How can an antibody grip a surface where long, flexible, positively charged side chains stand among loops bearing proline, alanine and threonine? Any polar group it buries gives up water and needs something in return. This is the problem posed by a site on the bacterial UPF0235 protein C3F10_08020.

Target sequence: MARLSVRVTPRASRDSVEGFDADGTLRVRVTAAPADGAANAAVTKLLARTLDLPGRDIVLVSGATARQKVFEIPVELAEARTRVDAHRNR

Starting antibody Fv: VH: QVQLVQSGAEVKKPGASVKVSCKAFGYTFTNYFMHWVRQAPGQGLEWVGWIFPENGETNYAQKFQGRVTMTRDTSISTAYMELSRLRSDDTAVYYCAREGVDGTGLDIWGQGTMVTVSS VL: DIQMTQSPSSVSASVGDRVTIACRASESVTLDLNWYQQRPGKAPQLLIYAASYLQSGVPSRFSGSGSGTDFTLTINSLQPEDFATYYCQQGYQYPETFGGGTKLEIK

A model of the two together, with the target as the first chain:
């Protein structure tokens, strides 16, 4: 289990994974509104697709109401980075 | 009612430190990032940094790195910003401000704390 | 750091006028652009987030547009309470930075 730091932008034009910042935070954009956990659900779904992981295995552990969020994931960060890069290059 | 209430004005000499407090009311303090923003007299707004009260993580603008420390006491829903080695150009109003849900701007601001640094 | 440039630095207008304020980022901030109003002696107040979305309680005469580097705040049919200073702010990367402000004065 590893902890993935995520920075979310809600109300974007489309759901997308933008890549990692220099500090190791993964930037994501979601169309969902910043309300009622909609952004959290959208980010979880986006991460599941991007990382090729079951959605149940991606657990929000910090930042439920913040743009900076932390998720626990069942792969190491190096592997997560590889999968993000592969997804963005398709 | 959601609000942020800051400590009173401070007058300090160059080289001293100041610690400003910001008490949160009407919402779950640990759920939202707290930012600090300052405004020198007659000037614009300058971001100092943030603290996440849940875990104490911080991020500071490089200009303040090494001189600013942000802390919190979750038992009294209070954030603190301490600025050390004060200079006259640190004279400003210091605001705490809550980051809105999922990063939707700074939606609640404290009333501001004037810090005057003079010899 | 991302520099935010506002123009004009001040504008004089009358009640009922339409005013447009520009904000330019030195590099793309996508839609991570917020607008604030600051009345004299008061703390800033959030008007618009994500470039174009009105904060709860903000009158519909305020609107925002733009993406990337070029953004606009528009105030339709100015009211007496709208005479204030307006700031843009990017939340895309740290340090978060503000524009220099635009002072809106009554003519």
């Amino acid at each position: 289990m590893a902890r993935l730091s995520v920075r979310v932008t809600p109300r974007a034009s489309r759901d997308s994974v933008e890549g990692f910042d220099a500090d190791g935070t993964l930037r994501v954009r979601v169309t969902a509104a910043p309300a009622d956990g909609a952004a959290n659900a959208a980010v979880t779904k986006l991460l599941a697709r991007t990382l090729d992981l079951p959605g149940r295995d991606i657990v929000l552990v910090s930042g439920a109401t913040a743009r900076q969020k932390v998720f626990e994931i069942p792969v190491e960060l190096a592997e997560a980075r590889t999968r993000v890069d592969a997804h963005r290059n398709r | 009612q959601v609000q942020l209430v800051q400590s009173g004005a401070e007058v300090k000499k160059p080289g001293a430190s100041v610690k400003v407090s910001c008490k949160a009311f009407g919402y779950t303090f640990t759920n939202y990032f707290m930012h600090w923003v300052r405004q020198a007299p007659g000037q614009g707004l300058e971001w100092v940094g943030w603290i996440f009260p849940e875990n104490g993580e911080t991020n500071y603008a490089q200009k303040f790195q090494g001189r600013v420390t942000m802390t919190r006491d979750t038992s009294i829903s209070t954030a603190y910003m301490e600025l050390s080695r004060l200079r006259s150009d640190d004279t400003a109003v210091y605001y705490c401000a809550r980051e809105g849900v999922d990063g939707t701007g700074l939606d609640i601001w404290g009333q501001g704390t004037m810090v005057t640094v003079s010899s | 750091d991302i520099q935010m440039t506002q123009s004009p630095s001040s504008v004089s207008a009358s009640v009922g006028d339409r005013v447009t304020i520009a904000c330019r980022a030195s590099e793309s901030v996508t839609l991570d652009l917020n607008w604030y109003q600051q009345r004299p002696g008061k703390a800033p107040q959030l008007l618009i987030y994500a470039a174009s979305y009105l904060q709860s309680g903000v009158p519909s005469r305020f609107s925002g547009s733009g993406s990337g580097t070029d953004f606009t705040l528009t105030i339709n049919s100015l009211q007496p309470e709208d005479f204030a200073t307006y700031y843009c702010q990017q939340g895309y990367q740290y340090p978060e930075t503000f524009g220099g402000g635009t002072k809106l004065e009554i003519k």

Binder residues carry H: (heavy) or L: (light) and are numbered sequentially along each chain; target residues have no prefix. Each mutant is made from and compared with the incumbent, the best design so far. All structures and outcomes are model predictions, and experiments might show something different.

## Mutant 1

Problem: L:Tyr94, in CDR-L3, hydrogen-bonds to Arg7 and Gln68. How does L:Tyr94→His fare?

Solution: It is inferior by the score. No reliable pose emerges, but a shorter, mostly neutral histidine may be a poorer partner for Arg7.

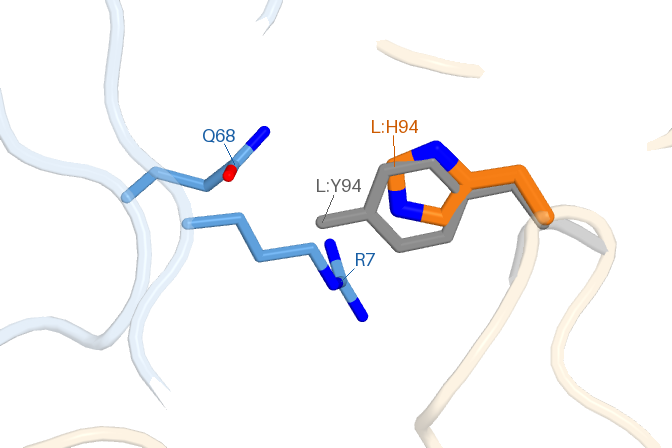
L:Tyr94→His is shown with the old side chain gray, the new one orange, and target residues Arg7 and Gln68 blue. The close-ups each come from a single predicted structure, whose polar contacts are dashed; the text counts only contacts that most of the models share.

## Mutant 2

Problem: L:Gln93, in CDR-L3, only grazes Arg7 and Arg27. What does L:Gln93→Ser do?

Solution: The two designs score about the same, and the incumbent stays. Serine grazes the same arginines, suggesting that neither side chain contributes much.

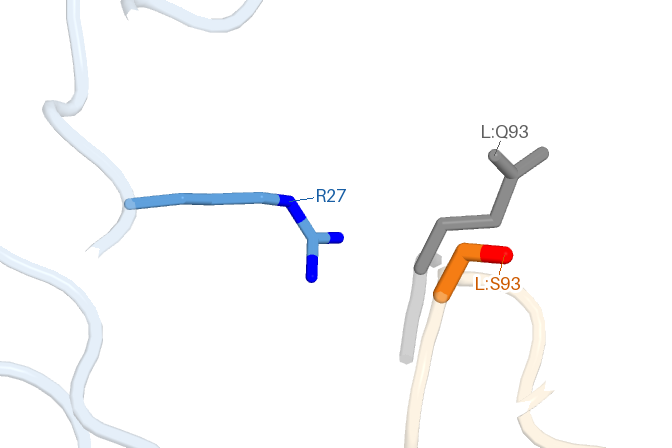
L:Gln93→Ser appears beside Arg27.

## Mutant 3

Problem: H:Gly103, in CDR-H3, brushes Ala66 and Arg67. What follows from H:Gly103→Thr?

Solution: The mutant is less likely to bind, by the model. Its placement is uncertain; the loop may need glycine's small size or backbone freedom.

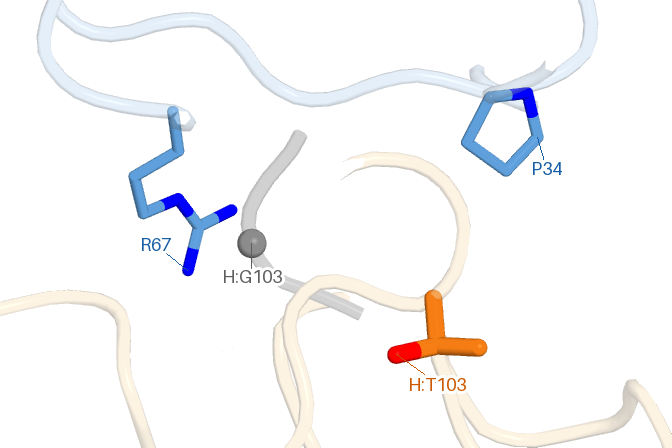
H:Gly103→Thr is overlaid on the incumbent's pose, near Pro34 and Arg67.

## Mutant 4

Problem: L:Thr30, in CDR-L1, has no consistent target contact. How does L:Thr30→Asp compare?

Solution: Superior by the score, it becomes the incumbent. Aspartate hydrogen-bonds to Ser13 and lies against Arg29, forming a salt bridge. Elsewhere, L:Leu31 now meets Ala12 and Ser13, and H:Phe52 meets Ala66. The new charge pair probably anchors CDR-L1.

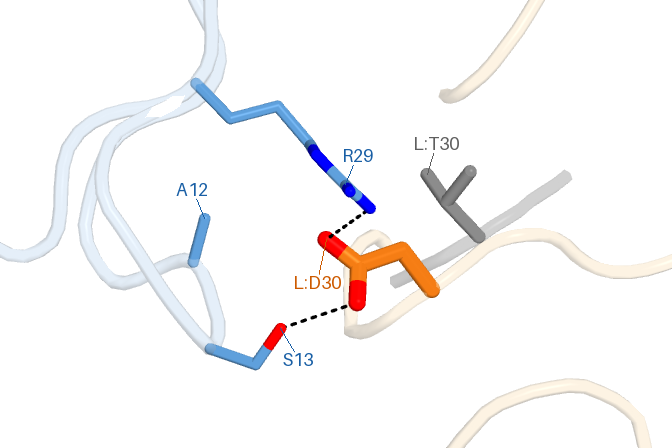
L:Thr30→Asp is drawn with Ala12, Ser13 and Arg29.

## Mutant 5

Problem: H:Asp102, in CDR-H3, rests against Pro10 and Pro34, shares a backbone-to-backbone hydrogen bond with Thr65 and forms a salt bridge with Lys69. What happens with H:Asp102→Glu?

Solution: By the model, binding is far less likely. No dependable pose results. Since the charge is unchanged, the extra methylene is the likely cause.

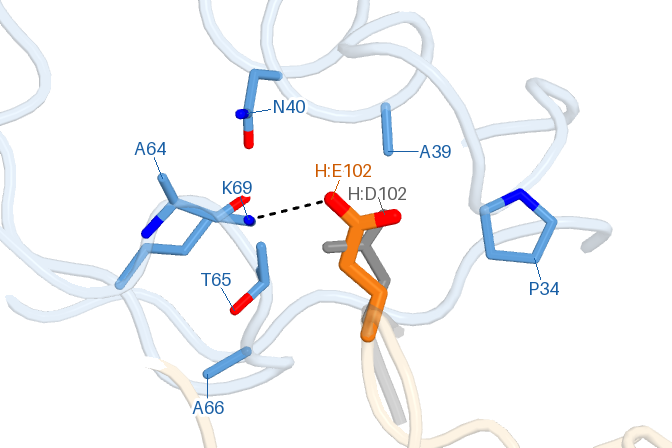
H:Asp102→Glu sits among Pro34, Thr65 and Lys69.

## Mutant 6

Problem: H:Glu54, in CDR-H2, hydrogen-bonds to Ser62. Where does H:Glu54→Ser rank?

Solution: By the score, it is inferior. Serine keeps no steady contact, probably because it cannot reach as far as glutamate.

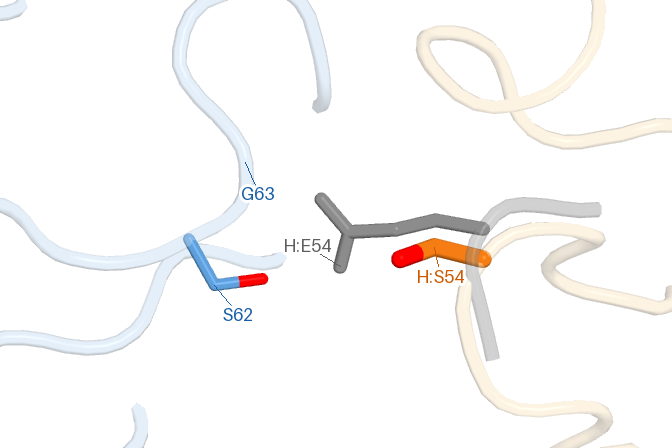
H:Glu54→Ser is shown with Ser62 and Gly63.

## Mutant 7

Problem: H:Thr104, in CDR-H3, lies against Pro34. What is the effect of H:Thr104→Trp?

Solution: This mutant is far inferior by the score. The model cannot place it with confidence; the bulky indole may not fit beside the proline.

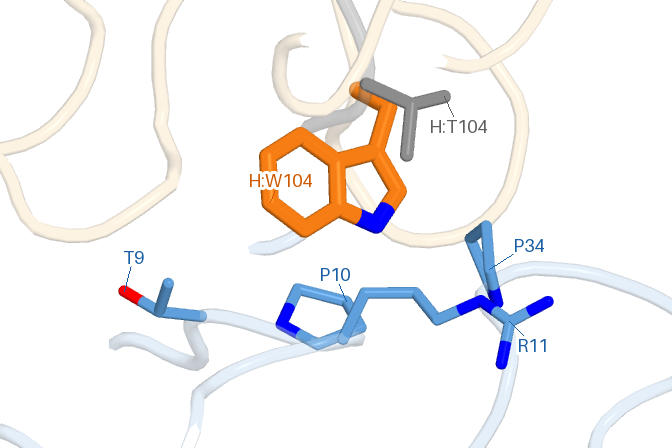
H:Thr104→Trp appears with Pro10, Arg11 and Pro34.

## Mutant 8

Problem: H:Asp102 contacts Pro10, Pro34, Thr65 and Lys69. How does H:Asp102→Tyr fare?

Solution: It is much less likely to bind, by the model, and its pose is unresolved. Tyrosine adds bulk and removes the charge that pairs with Lys69, and either could matter.

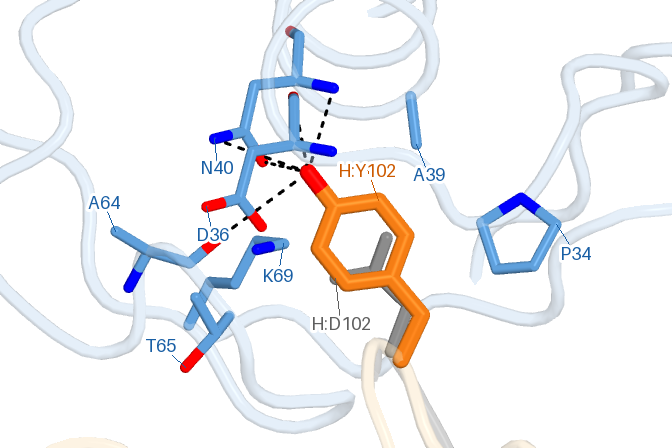
H:Asp102→Tyr is drawn among Pro34, Asp36, Thr65 and Lys69.

## Mutant 9

Problem: L:Ala50, in CDR-L2, touches Arg11. What does L:Ala50→Trp bring?

Solution: The score rates it greatly inferior. No trustworthy pose is found, perhaps because a space that suits a methyl group cannot hold two fused rings.

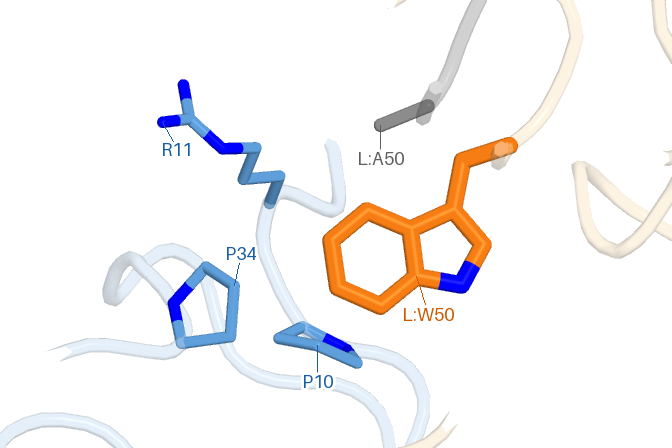
L:Ala50→Trp is shown near Pro10, Arg11 and Pro34.

## Mutant 10

Problem: L:Val29, in CDR-L1, makes no lasting target contact. What comes of L:Val29→Ile?

Solution: The mutant is more likely to bind, by the model, and becomes the incumbent, retaining L:Asp30. Isoleucine also lacks a steady contact, although H:Trp50 now meets Gln68. The local contacts do not explain the gain; better packing beneath the loop is one possibility.

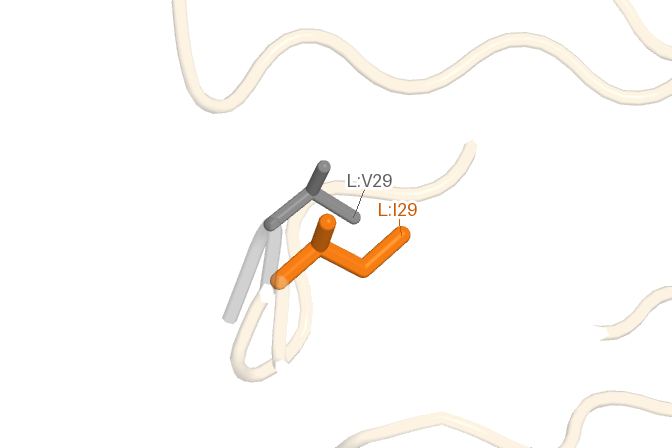
L:Val29→Ile has no target residue close enough to be drawn.

## Mutant 11

Problem: In this incumbent, H:Asp102 still engages Pro10, Pro34, Thr65 and Lys69. How does H:Asp102→Glu fare alongside L:Ile29?

Solution: It is again far inferior by the score. Glutamate keeps aspartate's interactions and adds packing against Thr65 and Lys69, but H:Tyr32 loses Thr65, H:Trp50 loses Gln68 and L:Tyr49 loses Pro34. Accommodating the longer side chain seems to displace the surrounding interface.

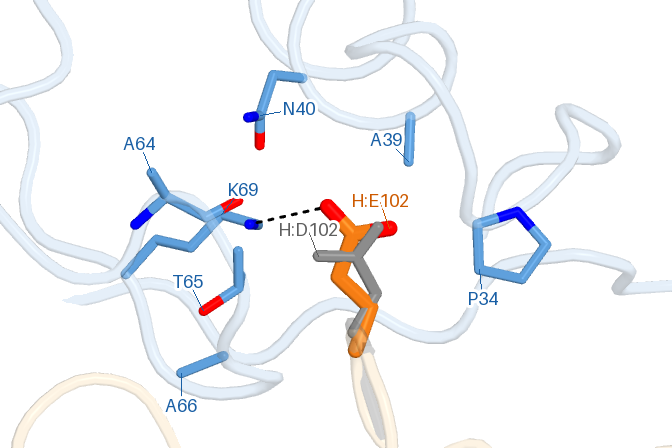
H:Asp102→Glu appears with Pro34, Ala64, Thr65 and Lys69.

## Mutant 12

Problem: L:Asp32, in CDR-L1, forms a salt bridge with Arg29 in the incumbent. What does L:Asp32→His do?

Solution: Binding becomes far less likely, by the model. Histidine touches Thr9 and Ala12 and hydrogen-bonds to Arg29, while backbone hydrogen bonds from L:Gly91 to Arg7 and L:Tyr92 to Arg27 disappear. The new contacts apparently cannot replace these and the charge pair.

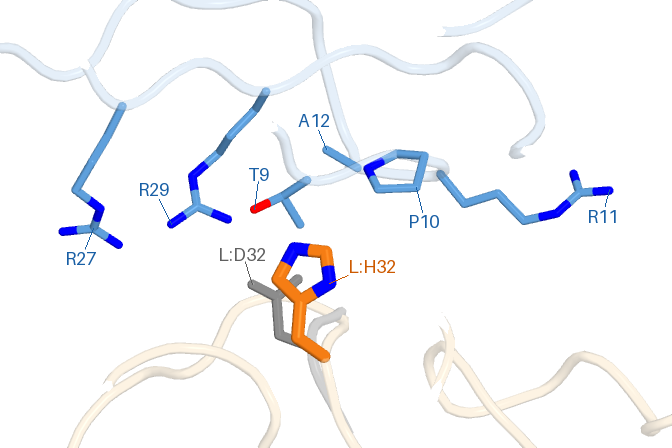
L:Asp32→His is drawn with Thr9, Ala12, Arg27 and Arg29.

## Mutant 13

Problem: L:Tyr92, in CDR-L3, leans on Arg29 while its backbone hydrogen-bonds to Arg7 and Arg27. How does L:Tyr92→Gln compare?

Solution: It is inferior by the score. Glutamine keeps the Arg27 bond, loses the Arg7 bond and trades packing against Arg29 for a hydrogen bond. Elsewhere, L:Asp32 pairs with Arg67 and L:Tyr49 bonds to Arg11, while H:Trp50 and H:Phe52 lose their packing. Reduced aromatic contact may outweigh the polar gains.

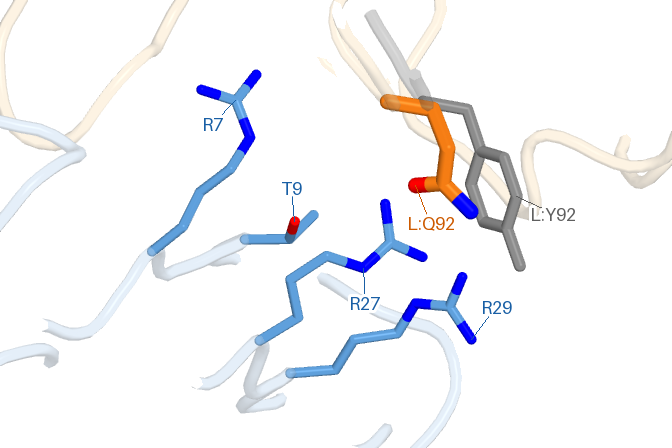
L:Tyr92→Gln sits near Arg7, Arg27 and Arg29.

## Mutant 14

Problem: L:Tyr94 now rests against Arg7. What happens with L:Tyr94→Glu?

Solution: The mutant is superior by the score and takes over as incumbent. Glutamate forms salt bridges with Arg7, Arg27 and Arg67. H:Phe52 replaces H:Trp50 against Gln68 and L:Tyr49 meets Arg11, while the backbones of L:Gly91 and L:Tyr92 release Arg7. The clustered arginines probably favor a negative charge, which neither tyrosine nor histidine supplies.

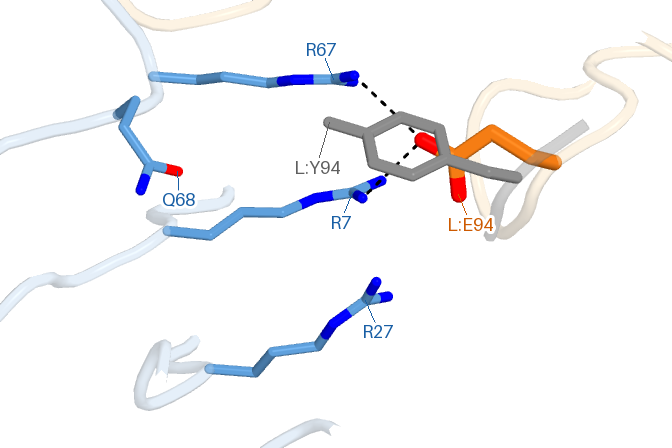
L:Tyr94→Glu is shown with Arg7, Arg27, Arg67 and Gln68.

## Mutant 15

Problem: H:Gly103 now makes only a glancing contact with Arg67. Where does H:Gly103→Gln rank?

Solution: By the model, it is much less likely to bind. Glutamine merely skims Pro10 and Arg67, and packing is lost between H:Tyr32 and Thr65, H:Glu99 and Arg67, and L:Tyr49 and Pro34. As with threonine, a side chain here may disturb how CDR-H3 sits.

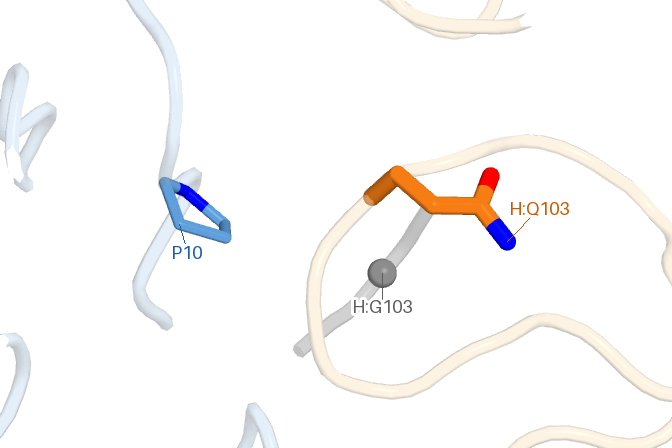
H:Gly103→Gln appears near Pro10, with the incumbent overlaid on the mutant's pose.

## Mutant 16

Problem: L:Tyr53, in CDR-L2, lies against Arg11. What is the effect of L:Tyr53→Leu?

Solution: The result is far inferior by the score. Leucine still touches Arg11, but the framework residue L:Tyr49 no longer does. A flat ring probably supports arginine's planar guanidinium group better than a branched side chain can.

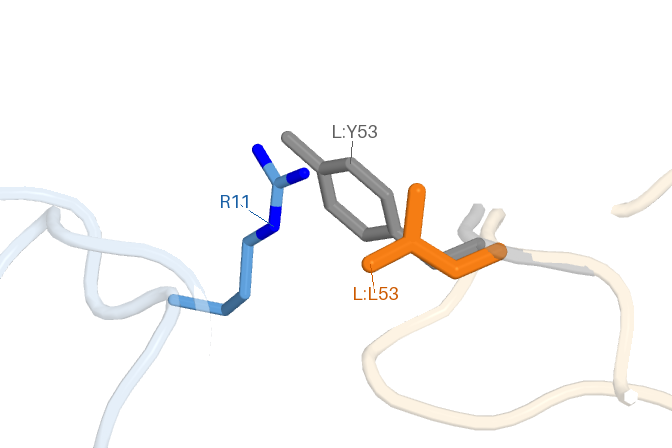
L:Tyr53→Leu is drawn beside Arg11.

## What this target wants

The best design is mutant 14, which combines L:Val29→Ile, L:Thr30→Asp and L:Tyr94→Glu. It is far superior to the start by the score, and its interface is predicted with moderate confidence.

Final sequence: VH: QVQLVQSGAEVKKPGASVKVSCKAFGYTFTNYFMHWVRQAPGQGLEWVGWIFPENGETNYAQKFQGRVTMTRDTSISTAYMELSRLRSDDTAVYYCAREGVDGTGLDIWGQGTMVTVSS VL: DIQMTQSPSSVSASVGDRVTIACRASESIDLDLNWYQQRPGKAPQLLIYAASYLQSGVPSRFSGSGSGTDFTLTINSLQPEDFATYYCQQGYQEPETFGGGTKLEIK

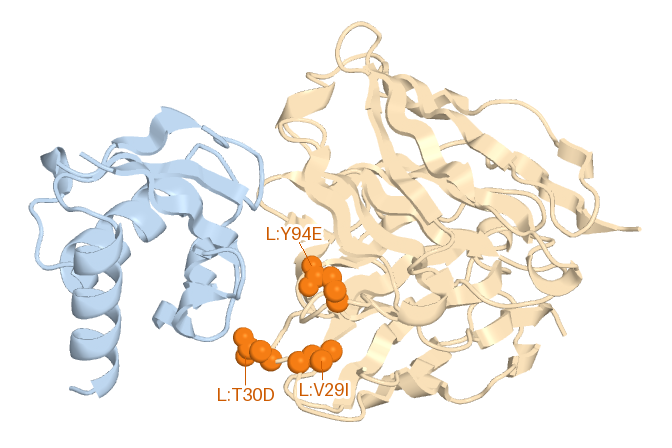
The final complex shows the target in pale blue and the binder in pale orange, with side chains that differ from the start as orange spheres.

The predictions favor carboxylates placed against the target's basic residues: L:Asp30 and L:Asp32 at Arg29, L:Glu94 among Arg7, Arg27 and Arg67, and H:Asp102 at Lys69. They also favor aromatic rings against arginine, clearly L:Tyr53 at Arg11 and more tentatively L:Tyr92. Glutamate is preferred to serine at H:54, and isoleucine to valine at L:29, though the latter position lacks a steady target contact.

Around Pro10, Pro34 and Thr65, the model prefers a compact CDR-H3, with H:Asp102, H:Gly103 and H:Thr104. The changes to avoid, by these predictions, are enlarging those residues or L:Ala50, removing the charge of L:Asp32, and giving up the rings of L:Tyr53 or L:Tyr92.